The target is the TIR domain-containing protein from Ruminococcus gnavus. The sequence shown may be one domain of it.

Target sequence: MKVFVSWSGELSCQIAEVLKKWIPCIIQSVDVFFSPEDIEKGDNWDKTISSELSECKYGIICLTSDNTSAPWINFEAGAIAKSLDSKVTALMVNIKPSDIKGPLSRYQATRFERADFFQLIESINKALDTPLDSKVLENTFNAMWDSLELRLWI

What makes a small protein hold on to this surface? We begin with a 66-residue minibinder built from three helices.

Starting design: SPEILQAIDVNKLSLRDLRDLRDEAIEAIDEEKASPDPNEEAIRHLEEFLARVEARIAELEAEEAQ

Computed backbone of the complex, before any changes:
Amino acid sequence: MKVFVSWSGELSCQIAEVLKKWIPCIIQSVDVFFSPEDIEKGDNWDKTISSELSECKYGIICLTSDNTSAPWINFEAGAIAKSLDSKVTALMVNIKPSDIKGPLSRYQATRFERADFFQLIESINKALDTPLDSKVLENTFNAMWDSLELRLWI
Amino acid sequence: SPEILQAIDVNKLSLRDLRDLRDEAIEAIDEEKASPDPNEEAIRHLEEFLARVEARIAELEAEEAQ
């Protein structure tokens, strides 16, 4: 299953990079897409991004204090959420729900803390064609949680 | 990045969603232009996306008027 991670700015990009490596360690059938970095030439950029986005069944919108104030970023994230026609969650890093404005205010928000993040992982697991057993999911998540915190230094 | 808006297929969106996106895009453009340091590239991509949304709305409204 393909999961889209939207990011804007340095911190949210770092988070997206870590999630691309970390989420498959818990749910191996998940493939995270987030990168425009690998598109060096412009000719096929929009076709590649459009193809990847059309295949995504889940979206994570990374919101940080350095990207939540710009009107165009909030619009872009909301437009992507509409286009996915699937489950979308806002992931909050160093912000609170009251900091989310515009179109994104209507989506469920996940705080970057263990209990909320496990609910996000459970939500992704439920979107699979064949979900992992919830005890297996929880044990793997618990084993991997400290590695996420270390990689992000939060 | 503002280029991700190009990946959105407006043909898959309902008329209601298109009207919401139109109004939201107009608001986002106006707010960005009024900001202390407007992102000109983002404004250009927003305006291009808005034009695609408006064209699709016009198509669907014409179909309803038949």

How does it sit? Its first helix, with the loops on either side, runs along the target's Trp45, Asp46, Ile49, Glu76 and Ile80. Its second helix lies over the target's Phe75 and Lys82, and its third reaches Trp72 and Phe75. So the surface offers both greasy, aromatic patches and charged residues. Keep in mind that every structure and every effect on binding here is computed, not measured, and may be mistaken. The starting design is our first current lead.

## Candidate 1: positions 2, 3 and 5

What happens if the start of the binder becomes strongly positive? The mutations are proline 2 to lysine, glutamate 3 to arginine and leucine 5 to arginine. In the lead, Pro2 lies on the target's Trp72, Glu3 on Trp45, and Leu5 on Phe75 and Glu76.

Result: this candidate is expected to reduce affinity greatly, so the lead stays. The model finds no dependable placement for the binder, and new contacts can't be read. One likely problem is putting a charged side chain at position 5, where greasy leucine meets an aromatic ring.

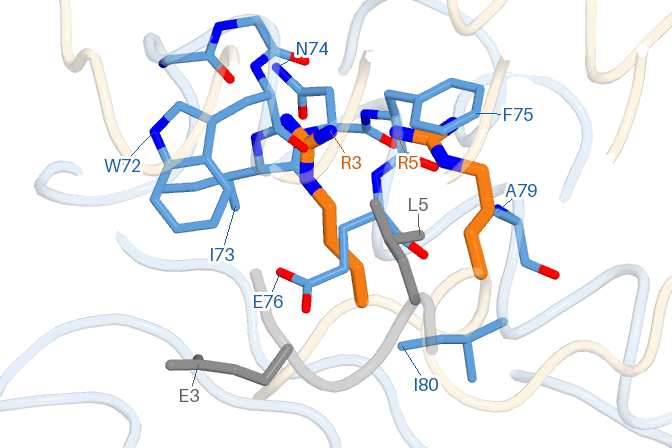
Leucine 5 to arginine and glutamate 3 to arginine near the target's Trp72, Phe75 and Glu76, with old side chains gray, new ones orange and target residues blue, the variant laid onto the lead's pose. The close-ups each come from a single predicted structure, whose polar contacts are dashed; the discussion ignores those that don't recur across predictions.

## Candidate 2: positions 4, 6 and 13

Can positive charge work elsewhere on the same helix? Here we have isoleucine 4 to arginine, glutamine 6 to arginine and, in the loop after helix 1, leucine 13 to phenylalanine. Ile4 packs against the target's Phe4, Ile49, Glu76 and Ile80. Gln6 touches Asp46, while Leu13 only brushes Lys82 and Ser83.

Result: the candidate is expected to enhance affinity, and all three mutations carry forward. Arg4 now hydrogen-bonds to the backbone of the target's Trp7 and packs on Trp7 and Glu76. Arg6 rests on Trp45, and Phe13 covers Lys82 and Ser83. Positive charge near Glu76 probably helps, but the three changes arrive together and can't be credited separately.

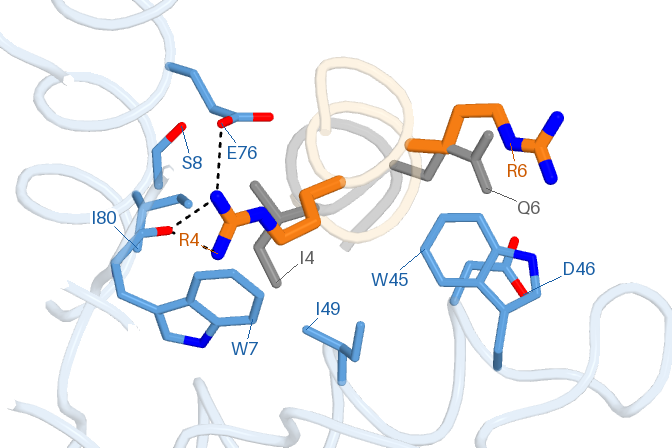
Isoleucine 4 to arginine and glutamine 6 to arginine beside the target's Trp7, Trp45, Asp46 and Glu76.

## Candidate 3: positions 21, 24 and 42

How much does the second helix depend on its present mix of greasy and charged residues? The mutations are leucine 21 to serine, glutamate 24 to leucine and, on helix 3, alanine 42 to threonine. Leu21 covers the target's Phe75, Ala79 and Lys82. Glu24 packs on Phe75 and Pro103 and forms a salt bridge with Arg106. Ala42 sits on Trp72.

Result: affinity is expected to fall severely, and the lead is unchanged. The modelled complex is too uncertain to show what the new residues touch. Small, polar serine probably can't replace leucine's greasy cover, though the other two changes may also matter.

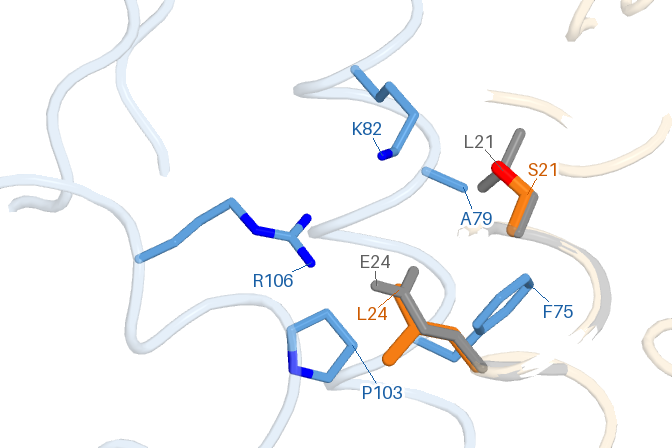
Glutamate 24 to leucine and leucine 21 to serine near the target's Phe75, Lys82, Pro103 and Arg106, laid onto the lead's pose.

## Candidate 4: positions 13, 21 and 25

Could the middle of the interface take a more polar, slimmer set of side chains? We try phenylalanine 13 to tyrosine, leucine 21 to lysine and alanine 25 to glycine. Phe13 packs on the target's Lys82 and Ser83, Leu21 on Phe75, Ala79 and Lys82, and Ala25 on Phe75.

Result: a large loss of affinity is predicted, and none of these mutations is kept. Tyr13 keeps its packing and adds a hydrogen bond to the backbone of Ala79. Lys21, however, no longer packs on Lys82, and Gly25 hardly meets Phe75. Two like charges near each other may be part of the trouble.

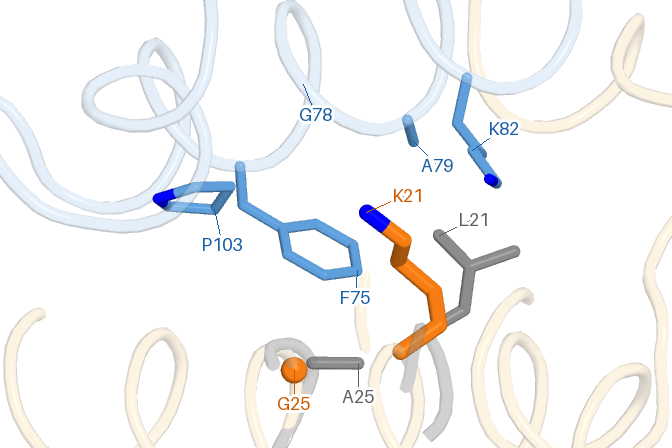
Leucine 21 to lysine and alanine 25 to glycine by the target's Phe75, Ala79 and Lys82.

## Candidate 5: positions 7, 9 and 20

Is there room for larger side chains around helix 1 and at the start of the second? The mutations are alanine 7 to tyrosine, aspartate 9 to leucine and aspartate 20 to tryptophan. Ala7 packs on the target's Asp46 and Ile49, and its backbone hydrogen-bonds to Ser50. Asp9 grazes Ser50, and Asp20 grazes Lys82.

Result: this is expected to reduce affinity by a wide margin, leaving the lead in place. No trustworthy arrangement emerges from the model. Tyrosine is far bulkier than alanine, so crowding at position 7 is a reasonable suspicion, not a proven cause.

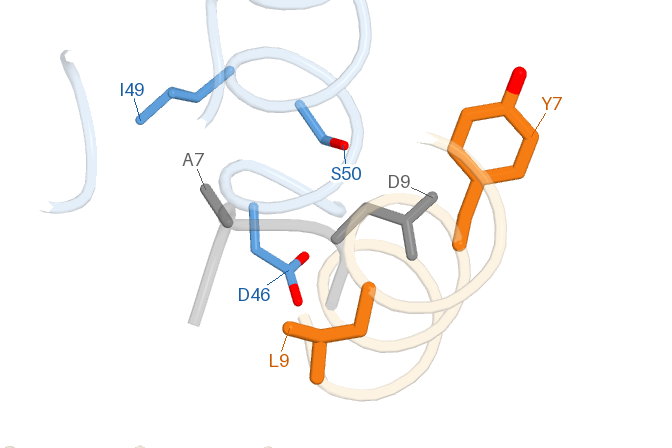
Alanine 7 to tyrosine and aspartate 9 to leucine by the target's Asp46, Ile49 and Ser50, laid onto the lead's pose.

## Candidate 6: positions 2, 7 and 12

What if the change at position 7 is much smaller? This candidate combines proline 2 to lysine, alanine 7 to threonine and lysine 12 to histidine. Pro2 lies on the target's Trp72. Ala7 touches Asp46 and Ile49 while its backbone bonds to Ser50, and Lys12, in the loop, just reaches Ser54.

Result: affinity is again expected to drop steeply, and the lead stands. With the binder's position unresolved, the contacts explain little. Threonine is still larger and more polar than alanine, which may not suit this spot, but the other mutations could be to blame.

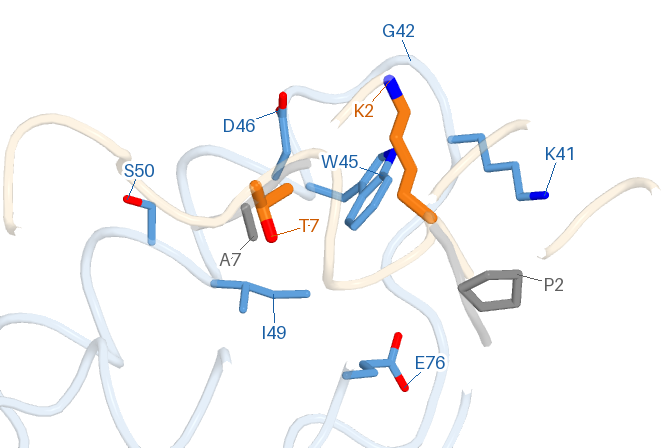
Alanine 7 to threonine and proline 2 to lysine near the target's Asp46, Ile49, Ser50 and Glu76, laid onto the lead's pose.

## Candidate 7: positions 13, 20 and 25

Does more greasy bulk help around the target's Phe75 and Lys82? We have phenylalanine 13 to isoleucine, aspartate 20 to tryptophan and alanine 25 to isoleucine. Phe13 packs on Lys82 and Ser83, Asp20 is only marginally in touch with Lys82, and Ala25 rests on Phe75.

Result: the candidate is expected to reduce affinity heavily, so nothing carries forward. The model can't commit to a binding arrangement. Isoleucine may be too large for the place alanine 25 occupies, though this test doesn't isolate it.

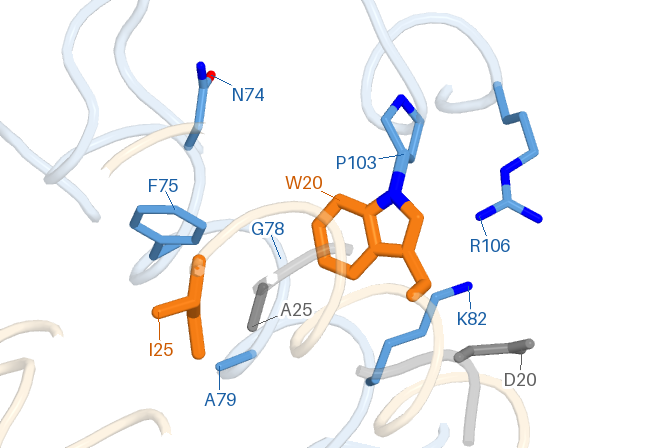
Aspartate 20 to tryptophan and alanine 25 to isoleucine near the target's Phe75, Ala79, Lys82 and Arg106.

## Candidate 8: positions 21, 25 and 32

The target shows aromatic rings here, so should the binder answer with rings? The mutations are leucine 21 to tyrosine, alanine 25 to tyrosine and glutamate 32 to tyrosine, all on helix 2. Leu21 covers the target's Phe75, Ala79 and Lys82, Ala25 meets Phe75, and Glu32 packs on Trp72.

Result: a severe loss of affinity is predicted, and the lead holds. The model leaves the complex undefined. Three large rings on one helix may simply crowd the surface, but we can't tell which matters most.

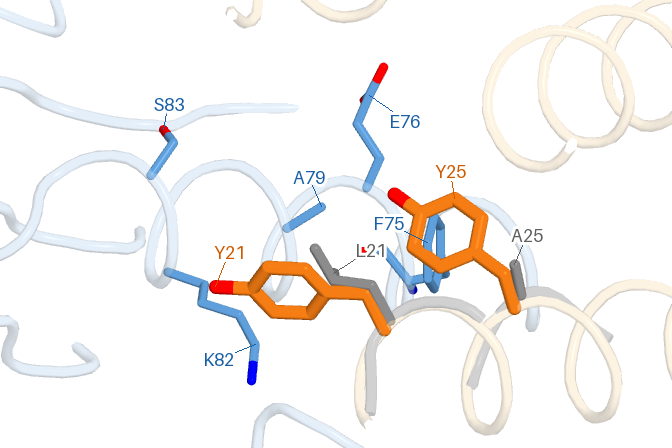
Leucine 21 to tyrosine and alanine 25 to tyrosine by the target's Phe75, Ala79 and Lys82, laid onto the lead's pose.

## Candidate 9: positions 2, 8 and 46

How much greasy surface can the binder give up? Consider proline 2 to alanine, isoleucine 8 to glycine and leucine 46 to histidine. Pro2 packs on the target's Trp72. Ile8, in the loop, fills in against Ala79 and Ile80. Leu46, on helix 3, spans Trp72 and Phe75.

Result: it is expected to reduce affinity drastically, and the lead remains. Once more, the new contacts are unknown because the pose is unreliable. All three mutations remove greasy surface, and that shared loss is the likeliest reason.

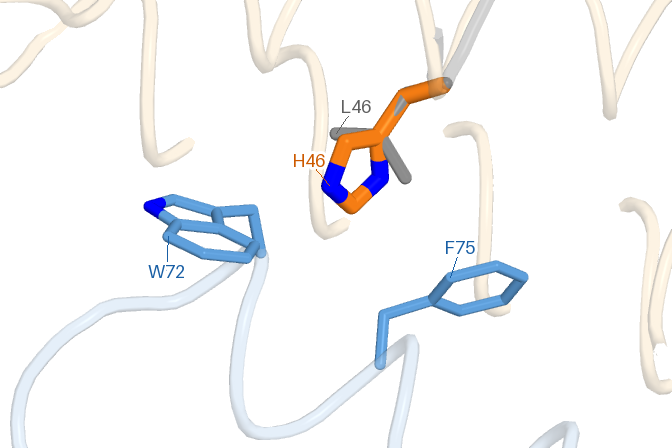
Leucine 46 to histidine between the target's Trp72 and Phe75, laid onto the lead's pose.

## Candidate 10: positions 3, 17 and 42

What if two acidic residues go, one from each of the first two helices? The mutations are glutamate 3 to histidine, aspartate 17 to threonine and alanine 42 to threonine. Glu3 packs on the target's Lys41 and Trp45 and forms a salt bridge with Lys41. Asp17 packs on Lys82 and is paired with it by charge. Ala42 touches Trp72.

Result: affinity is expected to improve, and all three mutations join the lead. His3 hydrogen-bonds to Glu40, packs on Glu40 and Trp45, and bonds through its backbone to Glu76. Arg4 now forms a salt bridge with Glu40 and a backbone hydrogen bond to Glu76. Thr17 and Thr42 keep their packing. Histidine's polar ring probably suits a glutamate beside a tryptophan, but the gain belongs to the set.

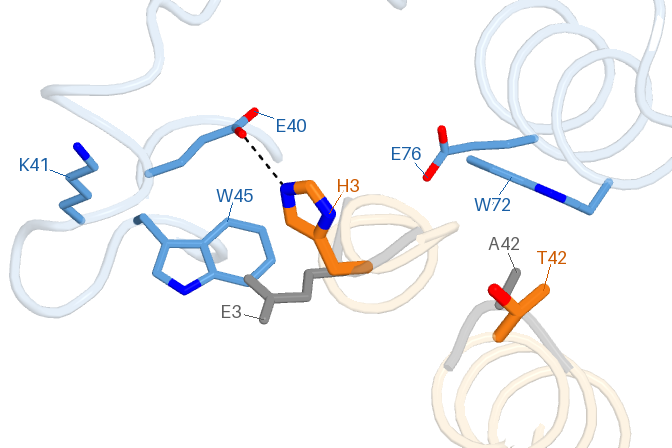
Glutamate 3 to histidine and alanine 42 to threonine near the target's Glu40, Trp45, Trp72 and Glu76.

## Candidate 11: positions 24, 25 and 49

Would larger, greasier side chains grip the target's Phe75 better? We try glutamate 24 to methionine, alanine 25 to phenylalanine and phenylalanine 49 to tryptophan. Glu24 packs on Phe75 and Pro103 and now forms its salt bridge with Lys82. Ala25 and Phe49, the latter on helix 3, both lie on Phe75.

Result: the prediction is a large reduction in affinity, so the lead doesn't change. The complex can't be modelled with any assurance. Methionine can't supply the charge that pairs with Lys82, which may contribute alongside the added bulk.

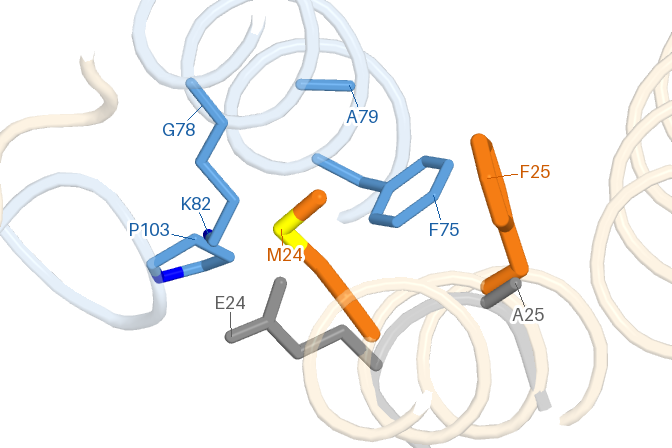
Glutamate 24 to methionine and alanine 25 to phenylalanine by the target's Phe75, Lys82 and Pro103, laid onto the lead's pose.

## Candidate 12: positions 3, 4 and 13

Is being polar enough at positions 3 and 4? The mutations are histidine 3 to asparagine, arginine 4 to asparagine and phenylalanine 13 to tyrosine. His3 bonds to the target's Glu40 and packs on Glu40 and Trp45. Arg4 pairs with Glu40 and bonds to the Trp7 backbone. Both also make backbone hydrogen bonds to Glu76. Phe13 packs on Lys82 and Ser83.

Result: this is expected to reduce affinity substantially, a big step down from the lead. Asn3 merely skims Asp38 and Glu76. Asn4 hydrogen-bonds to Ser35 and keeps its backbone bond to Glu76, but loses Trp7 and Glu40. Tyr13 retains its packing and gains a bond to the Ala79 backbone. Neutral asparagine can't replace arginine's charge pairing, which probably matters.

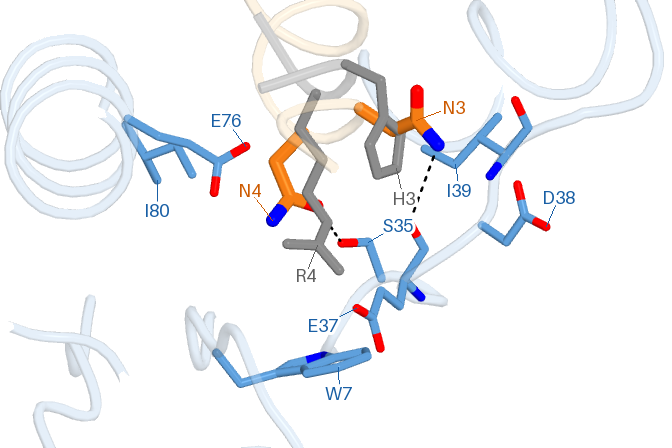
Arginine 4 to asparagine and histidine 3 to asparagine near the target's Trp7, Ser35, Asp38 and Glu76.

## Candidate 13: positions 13, 21 and 42

Can tryptophan do better than the present greasy residues? This candidate has phenylalanine 13 to tryptophan, leucine 21 to tryptophan and threonine 42 to glutamate. Phe13 lies on the target's Lys82 and Ser83, Leu21 on Phe75, Ala79 and Lys82, and Thr42 on Trp72.

Result: a marked collapse in affinity is expected, and the lead survives intact. The model offers no firm contacts to interpret. Tryptophan may be too bulky where leucine 21 sits, but the three effects can't be separated.

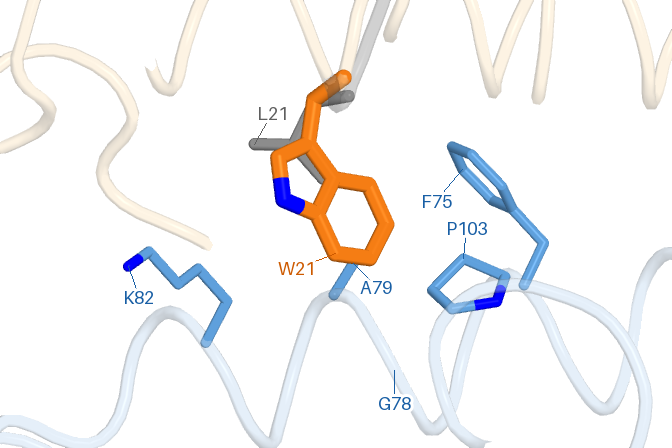
Leucine 21 to tryptophan by the target's Phe75, Ala79, Lys82 and Pro103.

## Candidate 14: positions 4, 5 and 42

Arginine 4 has greasy neighbors, so might a ring serve there? The mutations are arginine 4 to phenylalanine, leucine 5 to methionine and threonine 42 to alanine. Arg4 holds the target's Trp7 backbone and Glu40, Leu5 packs on Phe75 and Glu76, and Thr42 packs on Trp72.

Result: it is expected to reduce affinity, plainly but not catastrophically, and the lead stays. Phe4 packs on the target's Phe4, Ser35, Ile49, Glu76 and Ile80. Met5 and Ala42 keep the old contacts. Yet the salt bridge to Glu40 is gone, as is His3's bond to that residue. Extra greasy contact probably doesn't repay the lost charge pairing.

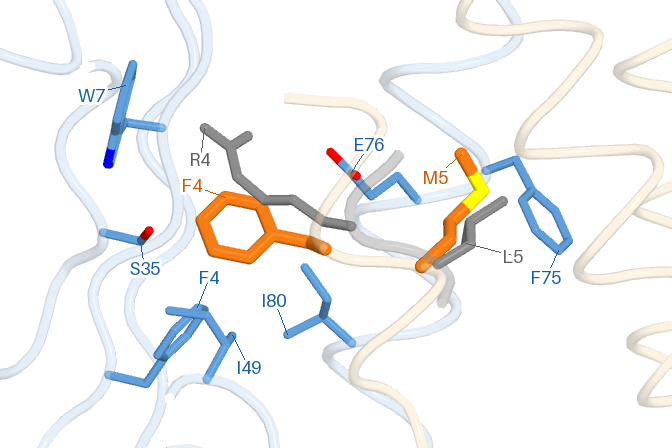
Arginine 4 to phenylalanine and leucine 5 to methionine near the target's Phe4, Trp7, Ile49, Phe75 and Glu76.

## Candidate 15: positions 4, 6 and 42

What if three earlier residues return to the improved background? We restore them with arginine 4 to isoleucine, arginine 6 to glutamine and threonine 42 to alanine. Arg4 pairs with the target's Glu40 and bonds to the Trp7 backbone. Arg6 packs on Trp45 and forms a salt bridge with Asp46. Thr42 sits on Trp72.

Result: affinity is expected to decline clearly, so the mutations are not kept. Ile4 packs on Ile49, Glu76 and Ile80, Gln6 makes only fleeting contact with Trp45 and Asp46, and Ala42 still meets Trp72. The loss of two positive charges beside acidic residues is the likely reason.

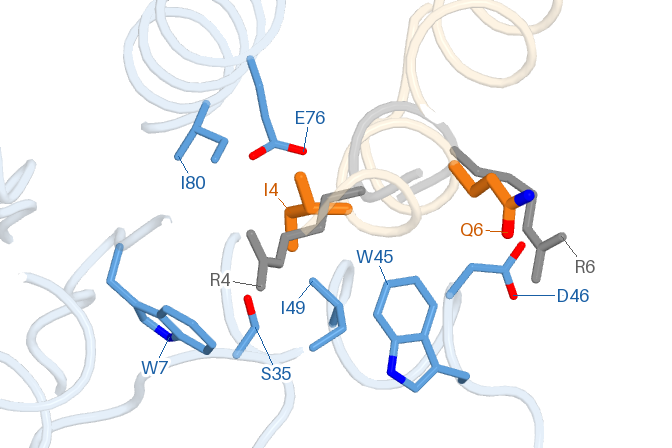
Arginine 4 to isoleucine and arginine 6 to glutamine near the target's Trp7, Trp45, Asp46 and Glu76.

## Candidate 16: positions 4, 13 and 31

Could a long, flexible, uncharged side chain stand in for arginine 4? The mutations are arginine 4 to methionine, phenylalanine 13 to tyrosine and, on helix 2, glutamate 31 to isoleucine. Arg4 joins the target's Glu40 and the Trp7 backbone, Phe13 packs on Lys82 and Ser83, and Glu31 packs on Pro71.

Result: a far weaker binder is predicted, and the lead is retained. Met4 packs on Phe4, Ser35, Ile49, Glu76 and Ile80. Tyr13 adds a bond to the Ala79 backbone, and Ile31 still touches Pro71. Methionine lacks the charge to pair with Glu40, though that alone may not explain so large a fall.

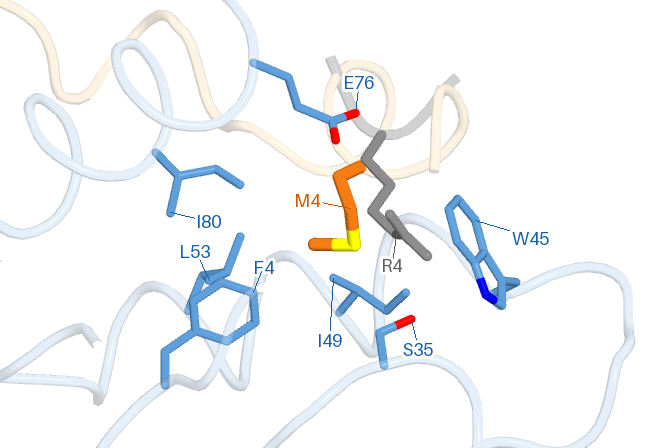
Arginine 4 to methionine by the target's Phe4, Ser35, Ile49, Glu76 and Ile80.

## Candidate 17: positions 1, 5 and 24

What about a ring at the very first residue? Here we combine serine 1 to tryptophan, leucine 5 to histidine and glutamate 24 to leucine. Ser1 lightly meets the target's Trp72 and Glu76. Leu5 packs on Phe75 and Glu76. Glu24 packs on Phe75 and Pro103 and pairs with Lys82.

Result: the candidate is expected to reduce affinity very strongly, and the lead is untouched. The predicted placement is too vague to interpret. Leucine at position 24 gives up the negative charge facing Lys82, a plausible part of the loss.

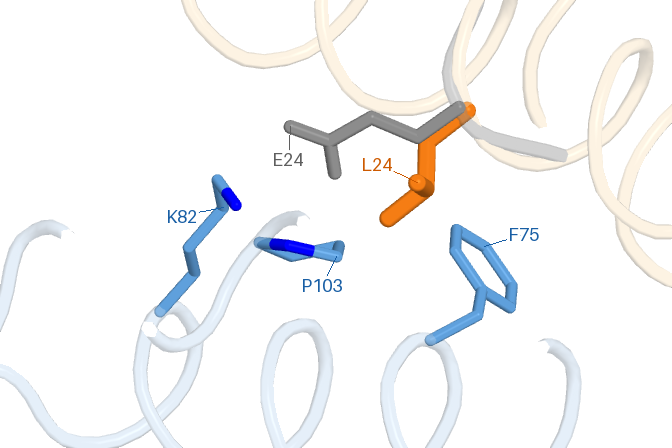
Glutamate 24 to leucine near the target's Phe75, Lys82 and Pro103, laid onto the lead's pose.

## Candidate 18: positions 4, 12 and 49

Is any positive charge enough at position 4? The mutations are arginine 4 to lysine, lysine 12 to tyrosine and phenylalanine 49 to tyrosine. Arg4 holds the target's Glu40 and the Trp7 backbone. Lys12 packs on Ser83 and bonds to its backbone, while Phe49 lies on Phe75.

Result: affinity is expected to suffer a major loss, and the lead keeps its place. The model gives no secure contacts, so lysine 4 can't be judged alone. The added polarity of tyrosine 49 against Phe75 may be one cost.

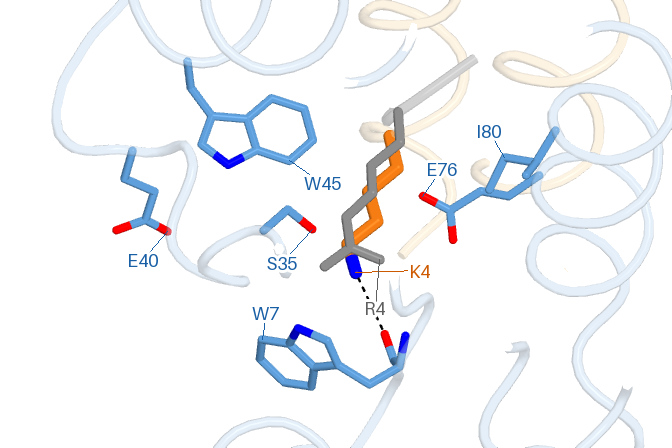
Arginine 4 to lysine near the target's Trp7, Ser35, Glu40 and Glu76.

## What this target wants

The overall best is the lead formed at candidate 10. It carries His3, Arg4, Arg6, Phe13, Thr17 and Thr42, and is expected to enhance affinity greatly over the starting design.

Final design: SPHRLRAIDVNKFSLRTLRDLRDEAIEAIDEEKASPDPNEETIRHLEEFLARVEARIAELEAEEAQ

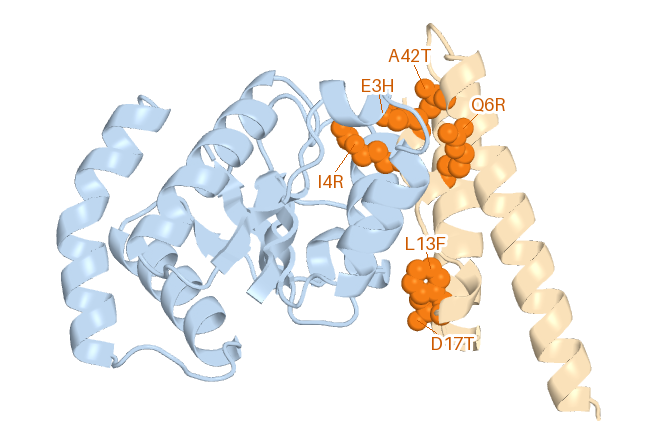
The whole final complex, with the target pale blue, the binder pale orange and the side chains changed from the start as orange spheres.

What do the predictions favor? On helix 1, they favor positive charge at positions 4 and 6, facing the target's Glu40 and Asp46. Arginine is the choice at 4: asparagine, phenylalanine, isoleucine and methionine all come with losses, and so does lysine, always alongside other mutations. Histidine at 3 suits Glu40 and Trp45 in the model, while position 5 favors leucine over arginine, histidine or methionine.

Near the target's Phe75, the predictions favor keeping leucine at 21 and 46, phenylalanine at 49, and a small alanine at 25. Glycine there loses contact, and larger residues accompany steep losses. Alanine also looks best at 7. Glutamate at 24 is worth keeping for its charge opposite Lys82. Phenylalanine at 13 covers Lys82 and Ser83, and tyrosine's extra hydrogen bond never comes with a gain. Position 42 is less clear, since threonine appears in both a losing and a winning set.

What should a designer avoid? Chiefly, putting charge or small polar groups where leucine meets Phe75, adding bulk where alanine fits, and trading charge pairs for greasy contact. Because the mutations are tested in threes, these remain leanings, not proofs.